How do you get a grip on a surface made largely of long, flexible, polar side chains? That is the problem at this site on Cmr5, a bacterial protein of type III-B CRISPR systems. Its helices and loops present lysine, arginine, glutamate and glutamine, and an antibody has to compete with water for them.

Here is the target: MDAPTFENLDLACARVGKTIAERPSKELENLITSALTVLEEQGIYALFLFLKTRGGSGEGEKVTKKIYKFLQQTPQQAPLLPDNADVFTSLQRMAKDLDKLLLARDLVRQTLVYARYHARVPQNSEVRT

And here is our starting antibody Fv: VH: QVQLVQSGAELKKPGSSVKVSCKASGYTDTYSWINWVKQAPGQGLEWIGRINYNIGNTHYNQDFKDKATLTVDKSTNTAYMELSSLRSEDTAVYYCARDSVTDGEDWGQGTLVTVSS VL: DIQMTQSPSTLSASVGDRVTITCKASENIGSDLSWYQQKPGKAPKLLIYGANDLQTGVPSRFSGSGSGTDFTLTISSLQPDDFATYYCGQDYTQTITFGQGTKVEVK

Computed backbone of the complex, before any changes:
């Protein structure tokens, strides 16, 4: 484990999680909660499939896009999804390397945990002009 | 806040090449994708391709794969686009744009490349 | 490649008018649509991303709506600073594509 990379990765998850929940809502909070359950029970490929099938409202697709972009850039020296393929093709290629797969799952889980905290903070959603 | 500063206007003859630079300022050595966009006079926007700043891998619009070459120099925080075998239809303003998962988009000011006989 | 078609190509409006610009995608792109404003001699400026999310620093008179193939940019009360050309762009596929632009000019 590269010590500087570990510290930066938690901060990266926090920043992306905040961006996912930039406009908090109950719908988004519920989606993230469900997504975390899918990730924990079924894995990262199932998570992306779940978000895609919830994409009719647009929220699942937006979450998918943020997570995919994050994995395309992270870790800094060896991004987990460095290609320009569709997300499912990229995930299949990554899945050939167990260490990368486990790291991706950890990064996505932590990012969604941060996003859920931001989606739960009703102070911003309760303030109206 | 990241600012992208592009190199100055270029006047070129057909058949020559040009290398446009895009330097990030106020920017530490963090990764992002740098996109390049063409805008011919009086026309809309056309995506050329992108390069991952940290590892240098590239993705090209098929229409530009034989025209444009994207590179980065991490020691100077500068991305480059080289256009080869210039023709009059390559006359355009060329933009670089940083795409970050957390910071939105930053655009350079544009570089006018003029190709004339 | 996904084609993006904007309408109208040119729009004449007065300060205070409600302005509506549409963008149609040739295929379903979900919500992966951005709106850009460009003034002569300047780079494009991101206004809206994700079809309806307002970029930080963009006035609230700008809004976006739509999903799938049909998208709309609305300026609720046009200001003098809003006379510009507007572009939609999709980032759903591996090749980013833009609409041909809509010029909003003074009536």
């Amino acid at each position: 484990m590269d010590a500087p990379t570990f510290e930066n990765l938690d901060l990266a998850c926090a920043r992306v999680g905040k961006t996912i929940a930039e406009r908090p809502s109950k719908e988004l909070e519920n989606l993230i909660t469900s997504a975390l359950t899918v990730l924990e029970e079924q894995g990262i490929y199932a998570l992306f499939l779940f978000l895609k099938t919830r994409g009719g409202s647009g929220e699942g697709e937006k979450v998918t896009k943020k997570i995919y972009k994050f994995l395309q850039q992270t870790p800094q020296q060896a991004p987990l999804l460095p290609d320009n393929a569709d997300v499912f093709t990229s995930l299949q290629r990554m899945a050939k390397d167990l260490d990368k797969l486990l790291l991706a799952r950890d990064l996505v889980r932590q990012t969604l945990v941060y996003a859920r905290y931001h989606a739960r903070v009703p102070q911003n959603s309760e303030v109206r002009t | 806040q990241v600012q992208l500063v592009q190199s100055g206007a270029e006047l070129k003859k057909p058949g020559s090449s040009v290398k446009v630079s895009c330097k990030a300022s106020g920017y530490t050595d963090t990764y992002s994708w740098i996109n390049w966009v063409k805008q011919a006079p009086g026309q809309g926007l056309e995506w050329i391709g992108r390069i991952n700043y940290n590892i240098g891998n590239t993705h090209y619009n098929q229409d530009f794969k034989d025209k444009a070459t994207l590179t980065v120099d991490k020691s100077t925080n500068t991305a480059y686009m080289e256009l080869s075998s210039l023709r009059s239809e390559d006359t355009a303003v060329y933009y670089c744009a940083r795409d970050s998962v957390t910071d939105g988009e930053d655009w350079g000011q544009g570089t006018l490349v003029t190709v004339s006989s | 490649d996904i084609q993006m078609t904007q309408s109208p190509s040119t729009l004449s409006a007065s300060v205070g008018d409600r302005v509506t610009i549409t963008c149609k995608a040739s295929e379903n792109i979900g919500s992966d649509l951005s709106w850009y404003q460009q003034k002569p001699g300047k780079a494009p400026k991101l206004l809206i991303y994700g079809a309806n999310d307002l970029q930080t620093g963009v006035p609230s008179r700008f809004s976006g709506s739509g999903s799938g193939t049909d998208f709309t940019l609305t300026i609720s009360s046009l200001q003098p600073d809003d006379f510009a050309t507007y572009y939609c762009g999709q980032d759903y596929t591996q090749t980013i594509t833009f609409g041909q632009g809509t010029k909003v000019e003074v009536k």

Numbering is sequential along each chain. I will call the antibody's residues heavy or light, and the residues they touch belong to the target. Every structure and every effect I describe is a computed prediction about the interface, with nothing measured.

## Candidate 1

We begin with heavy I55N, at a CDR-H2 isoleucine that rests against target P79. Predicted affinity falls far below that of the starting design, which remains the current lead. The model cannot place this variant reliably, so we have no new contacts to read. Plausibly, a polar amide is a poor substitute for a hydrocarbon beside a proline ring.

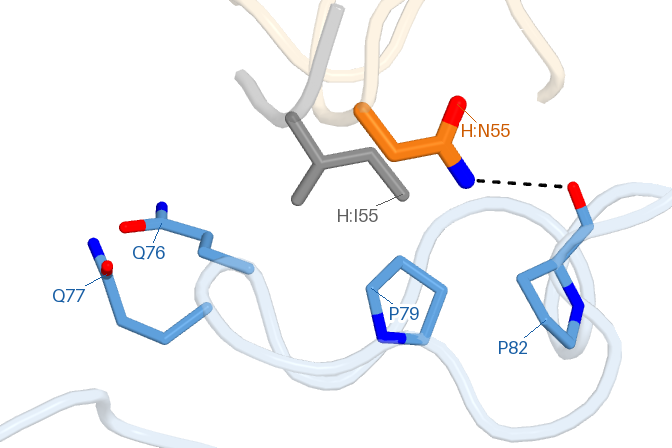
Heavy I55N near target Q76, Q77, P79 and P82, with the old side chain gray, the new one orange and target residues blue. Dashes in these pictures mark polar contacts in a single prediction; the text follows the consensus of the predictions, so the two can differ.

## Candidate 2

Next come heavy S100T/light L54Y. The serine has no consistent partner, while the leucine hydrogen-bonds through its backbone to target R23. Affinity is estimated to be much lower than the current lead's. Again no trustworthy pose emerges. Both mutations add bulk, but we cannot tell which does the damage.

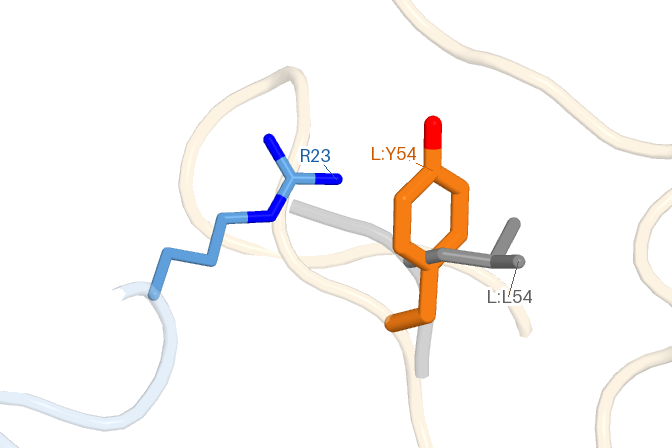
Light L54Y beside target R23.

## Candidate 3

Now consider heavy T102L/light G30Y. The threonine, in CDR-H3, lies against target R15 and V16, and the glycine, in CDR-L1, just grazes E61. Modelled recognition of the target is better, and this pair becomes the current lead.

Heavy L102 leans on R15 and adds a backbone hydrogen bond to it, while light Y30 lies against K52 and E61. Heavy Y31 also reaches E7, although light L54 loses its bond to R23. Both new side chains may help by covering the hydrocarbon stems of charged residues, but the credit belongs to the pair.

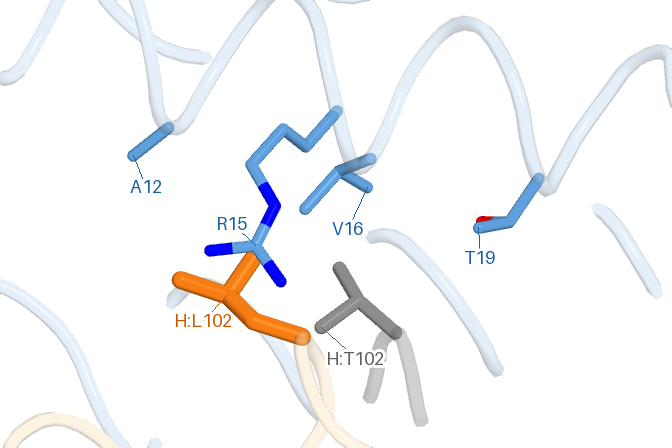
Heavy T102L with target A12, R15, V16 and T19.

## Candidate 4

Take light D53E/Y92N. The aspartate forms salt bridges with target R23 and K62, and the tyrosine, in the current lead, only brushes K52 and E61. The predicted call is a sharp reduction in binding, so the lead stands.

Light E53 keeps those bridges but comes close to the like charge of target E59, and light N92 finds no lasting partner. Heavy D103 also loses its bridge to R15. Repulsion from the longer acid is one possible cause, and removing the aromatic ring is another.

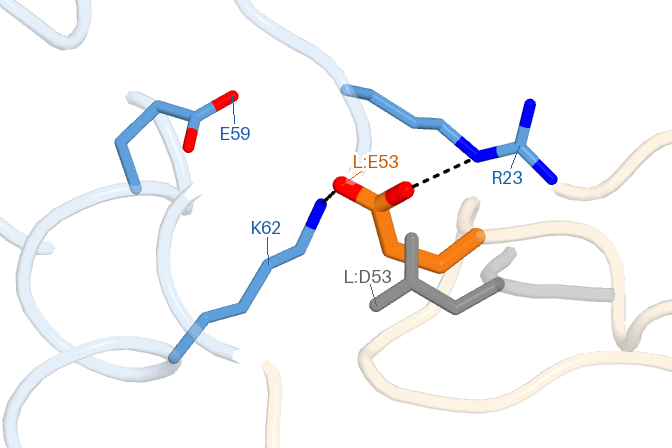
Light D53E among target R23, E59 and K62.

## Candidate 5

Heavy D29E lengthens a CDR-H1 acid that makes only glancing contact with target Q76. Computed affinity drops steeply relative to the current lead. The glutamate still just skims Q76, so the local contacts do not explain this. Elsewhere, heavy Y31 loses its packing with E7 and T74, and heavy D99 its backbone bond to Q73, which could reflect a shift in how the loops sit.

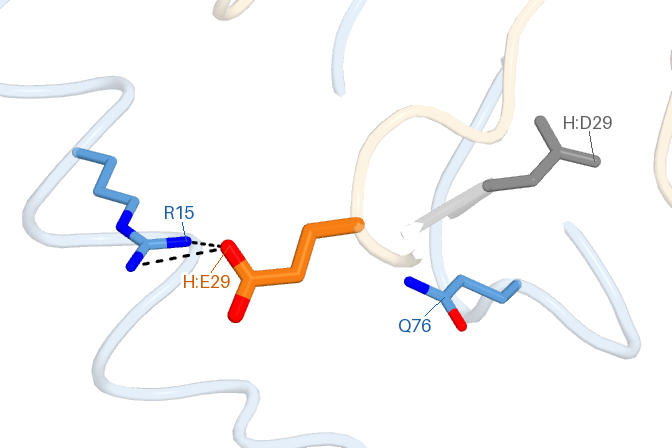
Heavy D29E with target R15 and Q76, the old binder overlaid on the new pose.

## Candidate 6

Here we have heavy Y31W/light S31T. The tyrosine hydrogen-bonds to target E7 and nestles against E7, Q73, T74 and Q76; the serine touches K62. Estimated affinity is far below the current lead's, and both mutations are dropped.

Heavy W31 retains only a faint contact with Q73, and light T31 scarcely reaches K62. Heavy V101 also slips off F70 and Q73. I suspect the larger ring, lacking the hydroxyl, fits the tyrosine's niche badly, though the threonine may contribute.

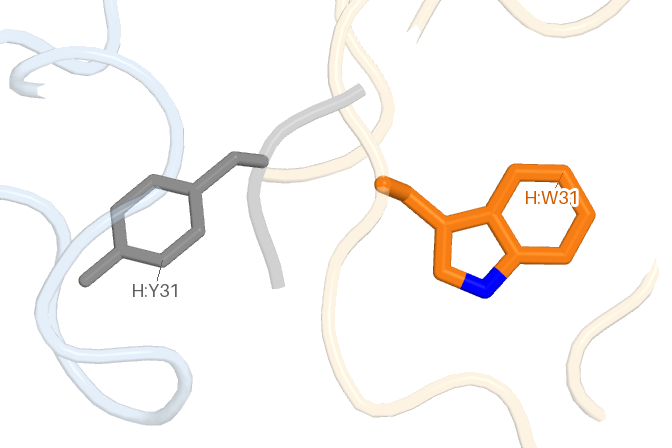
Heavy Y31W, with the old binder overlaid on the new pose and no target residue near enough to draw.

## Candidate 7

Heavy W33F changes a CDR-H1 tryptophan that sits against target Q73. Predicted recognition improves, and we carry this mutation forward in the current lead.

The phenylalanine contacts both Q72 and Q73. Meanwhile heavy D99 settles against K69, and light Q94 touches Y68 and hydrogen-bonds to Q72. A smaller ring may let this helix sit closer while still offering the glutamines a flat face.

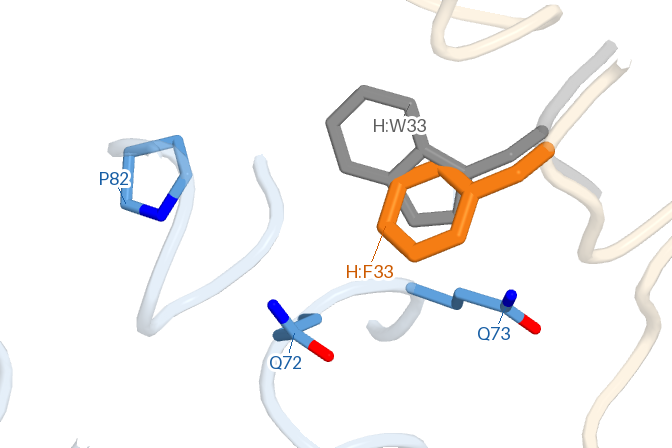
Heavy W33F with target Q72, Q73 and P82.

## Candidate 8

Heavy D103S replaces a CDR-H3 aspartate that forms a salt bridge with target R15. The prediction is essentially no change in binding, so we keep the current lead. The serine has no regular target contact. The bridge apparently contributes little, perhaps because water solvates these charges about as well as they satisfy each other.

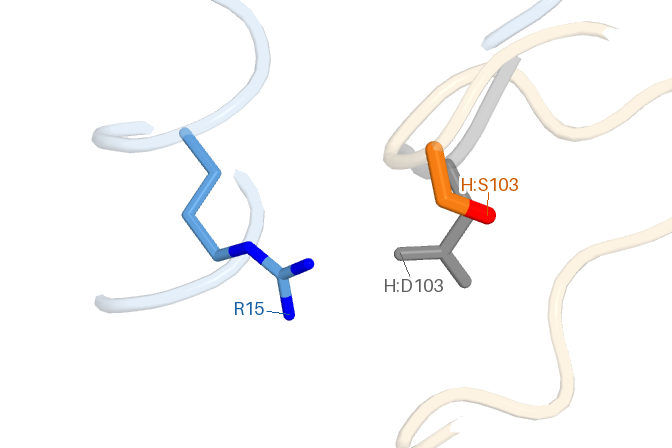
Heavy D103S beside target R15.

## Candidate 9

With heavy D29H we return to the aspartate that grazes target Q76. Computed affinity roughly matches that of the current lead, which stays. The histidine holds no stable contact, while light S31 and light N52 gain contacts with K62 and R23 respectively. So the negative charge seems dispensable here, and why glutamate fared so badly remains unclear.

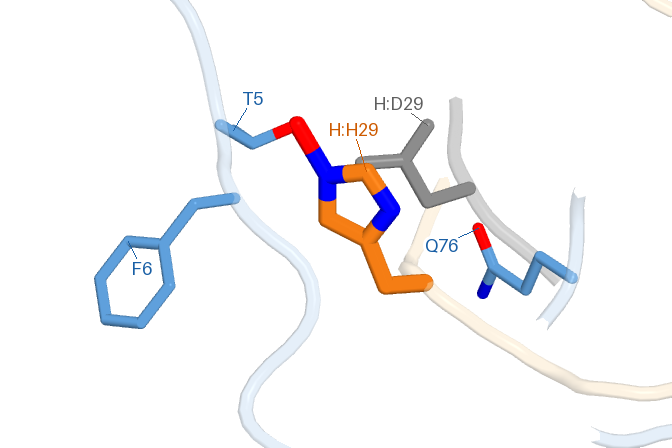
Heavy D29H with target T5, F6 and Q76.

## Candidate 10

Now heavy F33L/light N52S. The phenylalanine lies across target Q72 and Q73, and the asparagine hydrogen-bonds to K62. Affinity is estimated to be much weaker than the current lead's.

Light S52 preserves the bond to K62, but heavy L33 reaches only Q73. Heavy Y31 loses its packing with E7, and heavy K74 its bond to Q77. The missing ring is the likelier culprit, although this pair cannot establish that.

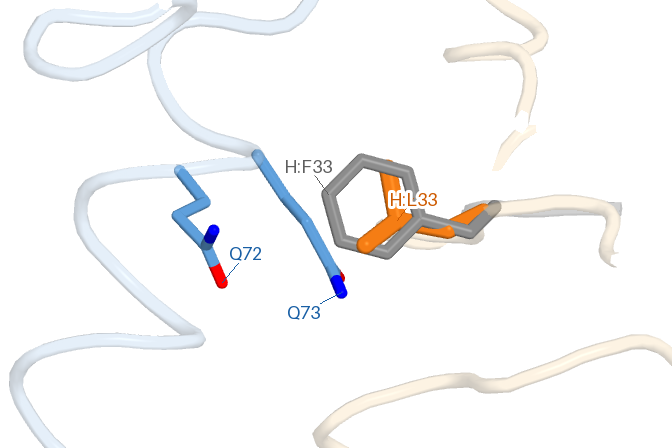
Heavy F33L against target Q72 and Q73.

## Candidate 11

Heavy D103Q puts a neutral amide in place of the aspartate paired with target R15. Modelled recognition is about the same, and the current lead is unchanged. Like the serine, the glutamine finds no persistent partner, which strengthens the inference that this salt bridge is optional.

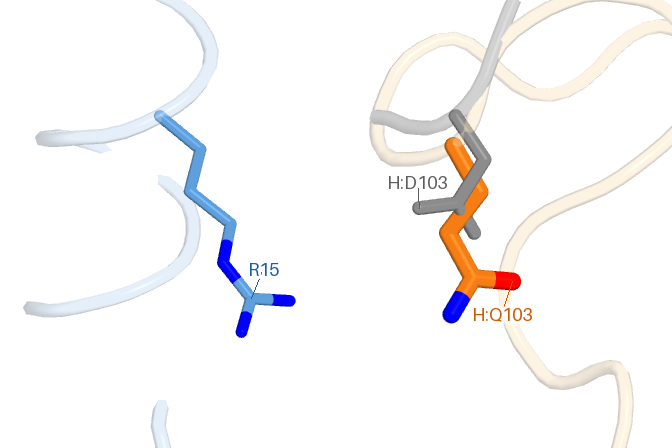
Heavy D103Q beside target R15.

## Candidate 12

Consider heavy H59Y/L102D. The histidine touches target N84, and the leucine lies along R15 with a backbone hydrogen bond to it. The predicted call is a large loss of binding against the current lead.

Heavy Y59 still touches N84. Heavy D102 trades the backbone bond for a salt bridge with R15, while heavy D99 and V101 lose their backbone bonds to Q73. The new charge may unsettle CDR-H3 by more than the bridge repays, but we cannot clear the tyrosine.

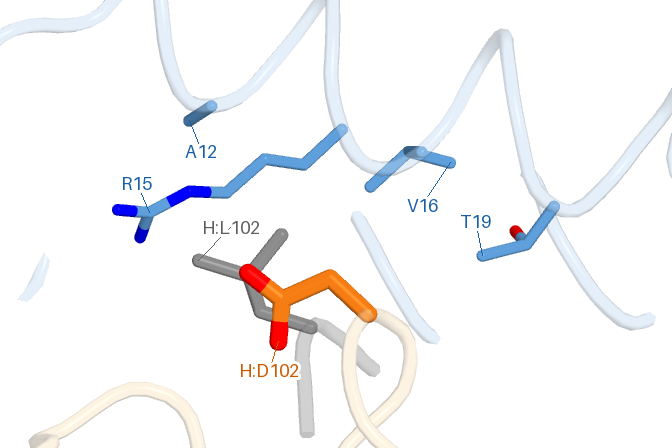
Heavy L102D with target A12, R15, V16 and T19.

## Candidate 13

Next is heavy Y31L/D99F. The tyrosine bonds to target E7 and also contacts Q73, T74 and Q76. The aspartate bridges to K69 and makes a backbone bond to Q73. Predicted affinity falls far short of the current lead's.

The model offers no dependable pose. Losing the tyrosine's hydroxyl and ring could be responsible, as could leaving K69 without its countercharge.

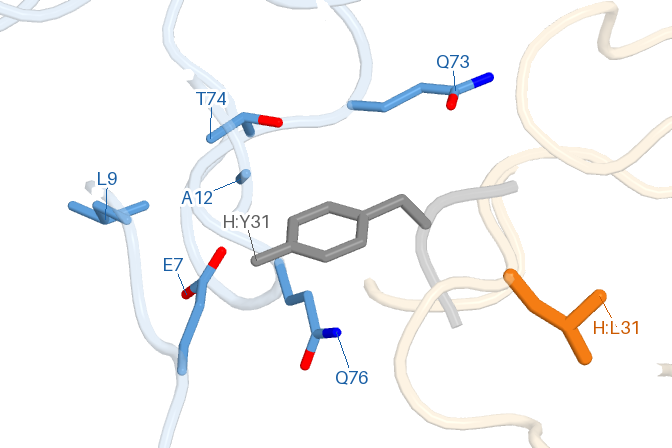
Heavy Y31L overlaid on the earlier design's pose, with target E7, L9, A12, Q73, T74 and Q76.

## Candidate 14

Heavy F33P swaps out the ring that spans target Q72 and Q73. Estimated affinity is far lower than the current lead's. Proline touches only Q73, and nearby heavy Y31 loses its hold on E7 and T74.

Tryptophan also touched only Q73, so losing Q72 is probably not the whole story. The position seems to favor an aromatic side chain, and proline may additionally distort the backbone.

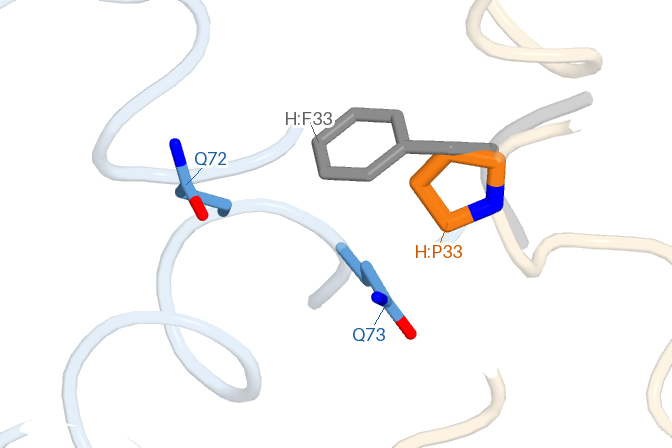
Heavy F33P against target Q72 and Q73.

## Candidate 15

Light D32L changes a CDR-L1 aspartate that lies against target K65 without forming a salt bridge. Recognition is predicted to be better, and this becomes the current lead.

The leucine fits against E61, K62 and K65. Light S31 gains a hydrogen bond to the backbone of S57, and heavy N52 one to the backbone of Q72, although light D91 gives up its salt bridge with K65. The leucine probably covers the stems of these charged residues while removing an acid from the neighborhood of E61.

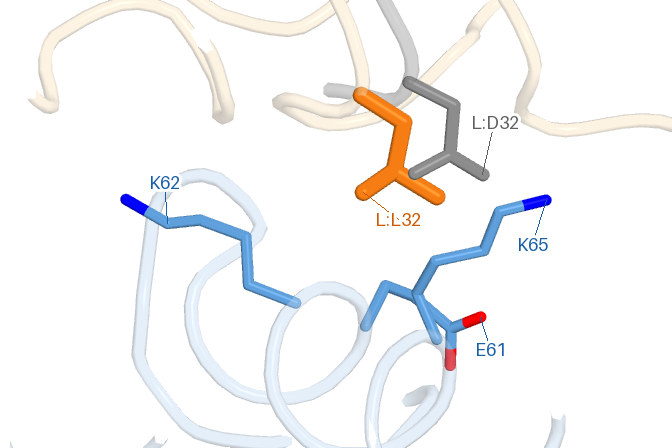
Light D32L among target E61, K62 and K65.

## What this target wants

Our best design therefore carries heavy W33F/T102L and light G30Y/D32L. It is predicted to bind far better than the start, with a confidently modelled interface.

Here is its sequence: VH: QVQLVQSGAELKKPGSSVKVSCKASGYTDTYSFINWVKQAPGQGLEWIGRINYNIGNTHYNQDFKDKATLTVDKSTNTAYMELSSLRSEDTAVYYCARDSVLDGEDWGQGTLVTVSS VL: DIQMTQSPSTLSASVGDRVTITCKASENIYSLLSWYQQKPGKAPKLLIYGANDLQTGVPSRFSGSGSGTDFTLTISSLQPDDFATYYCGQDYTQTITFGQGTKVEVK

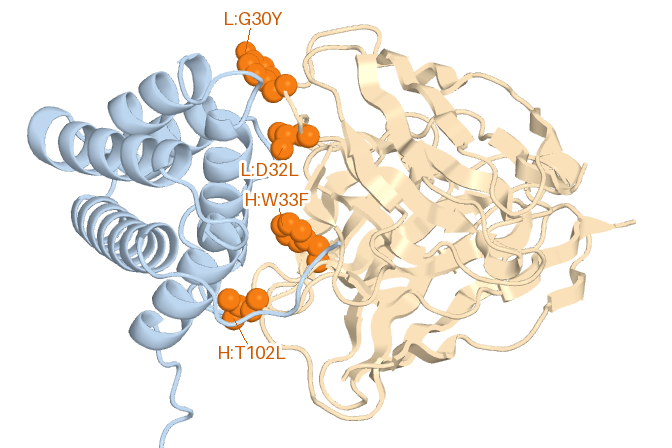
The final complex, with the target pale blue, the binder pale orange and the side chains that differ from the start as orange spheres.

The predictions favor covering this polar surface with well-fitted nonpolar and aromatic groups. That means phenylalanine at heavy 33 over Q72 and Q73, and leucine at light 32 against E61, K62 and K65. Leucine at heavy 102 along R15 and tyrosine at light 30 over K52 and E61 are favored as a pair.

They also favor keeping heavy I55 against P79 and heavy Y31 between E7 and Q76. Heavy D99 facing K69, and light D53 facing R23 and K62, look worth preserving too, though these acids and the tyrosine were changed only alongside other mutations. The charge at heavy 103 appears expendable.

Avoid asparagine at heavy 55, proline at heavy 33 and glutamate at heavy 29. Be wary of leucine at heavy 33, an acid at heavy 102, and a longer acid at light 53 that approaches E59. In these models, an opposite charge on the target is not reason enough to add a salt bridge, and how a side chain fits seems to matter more.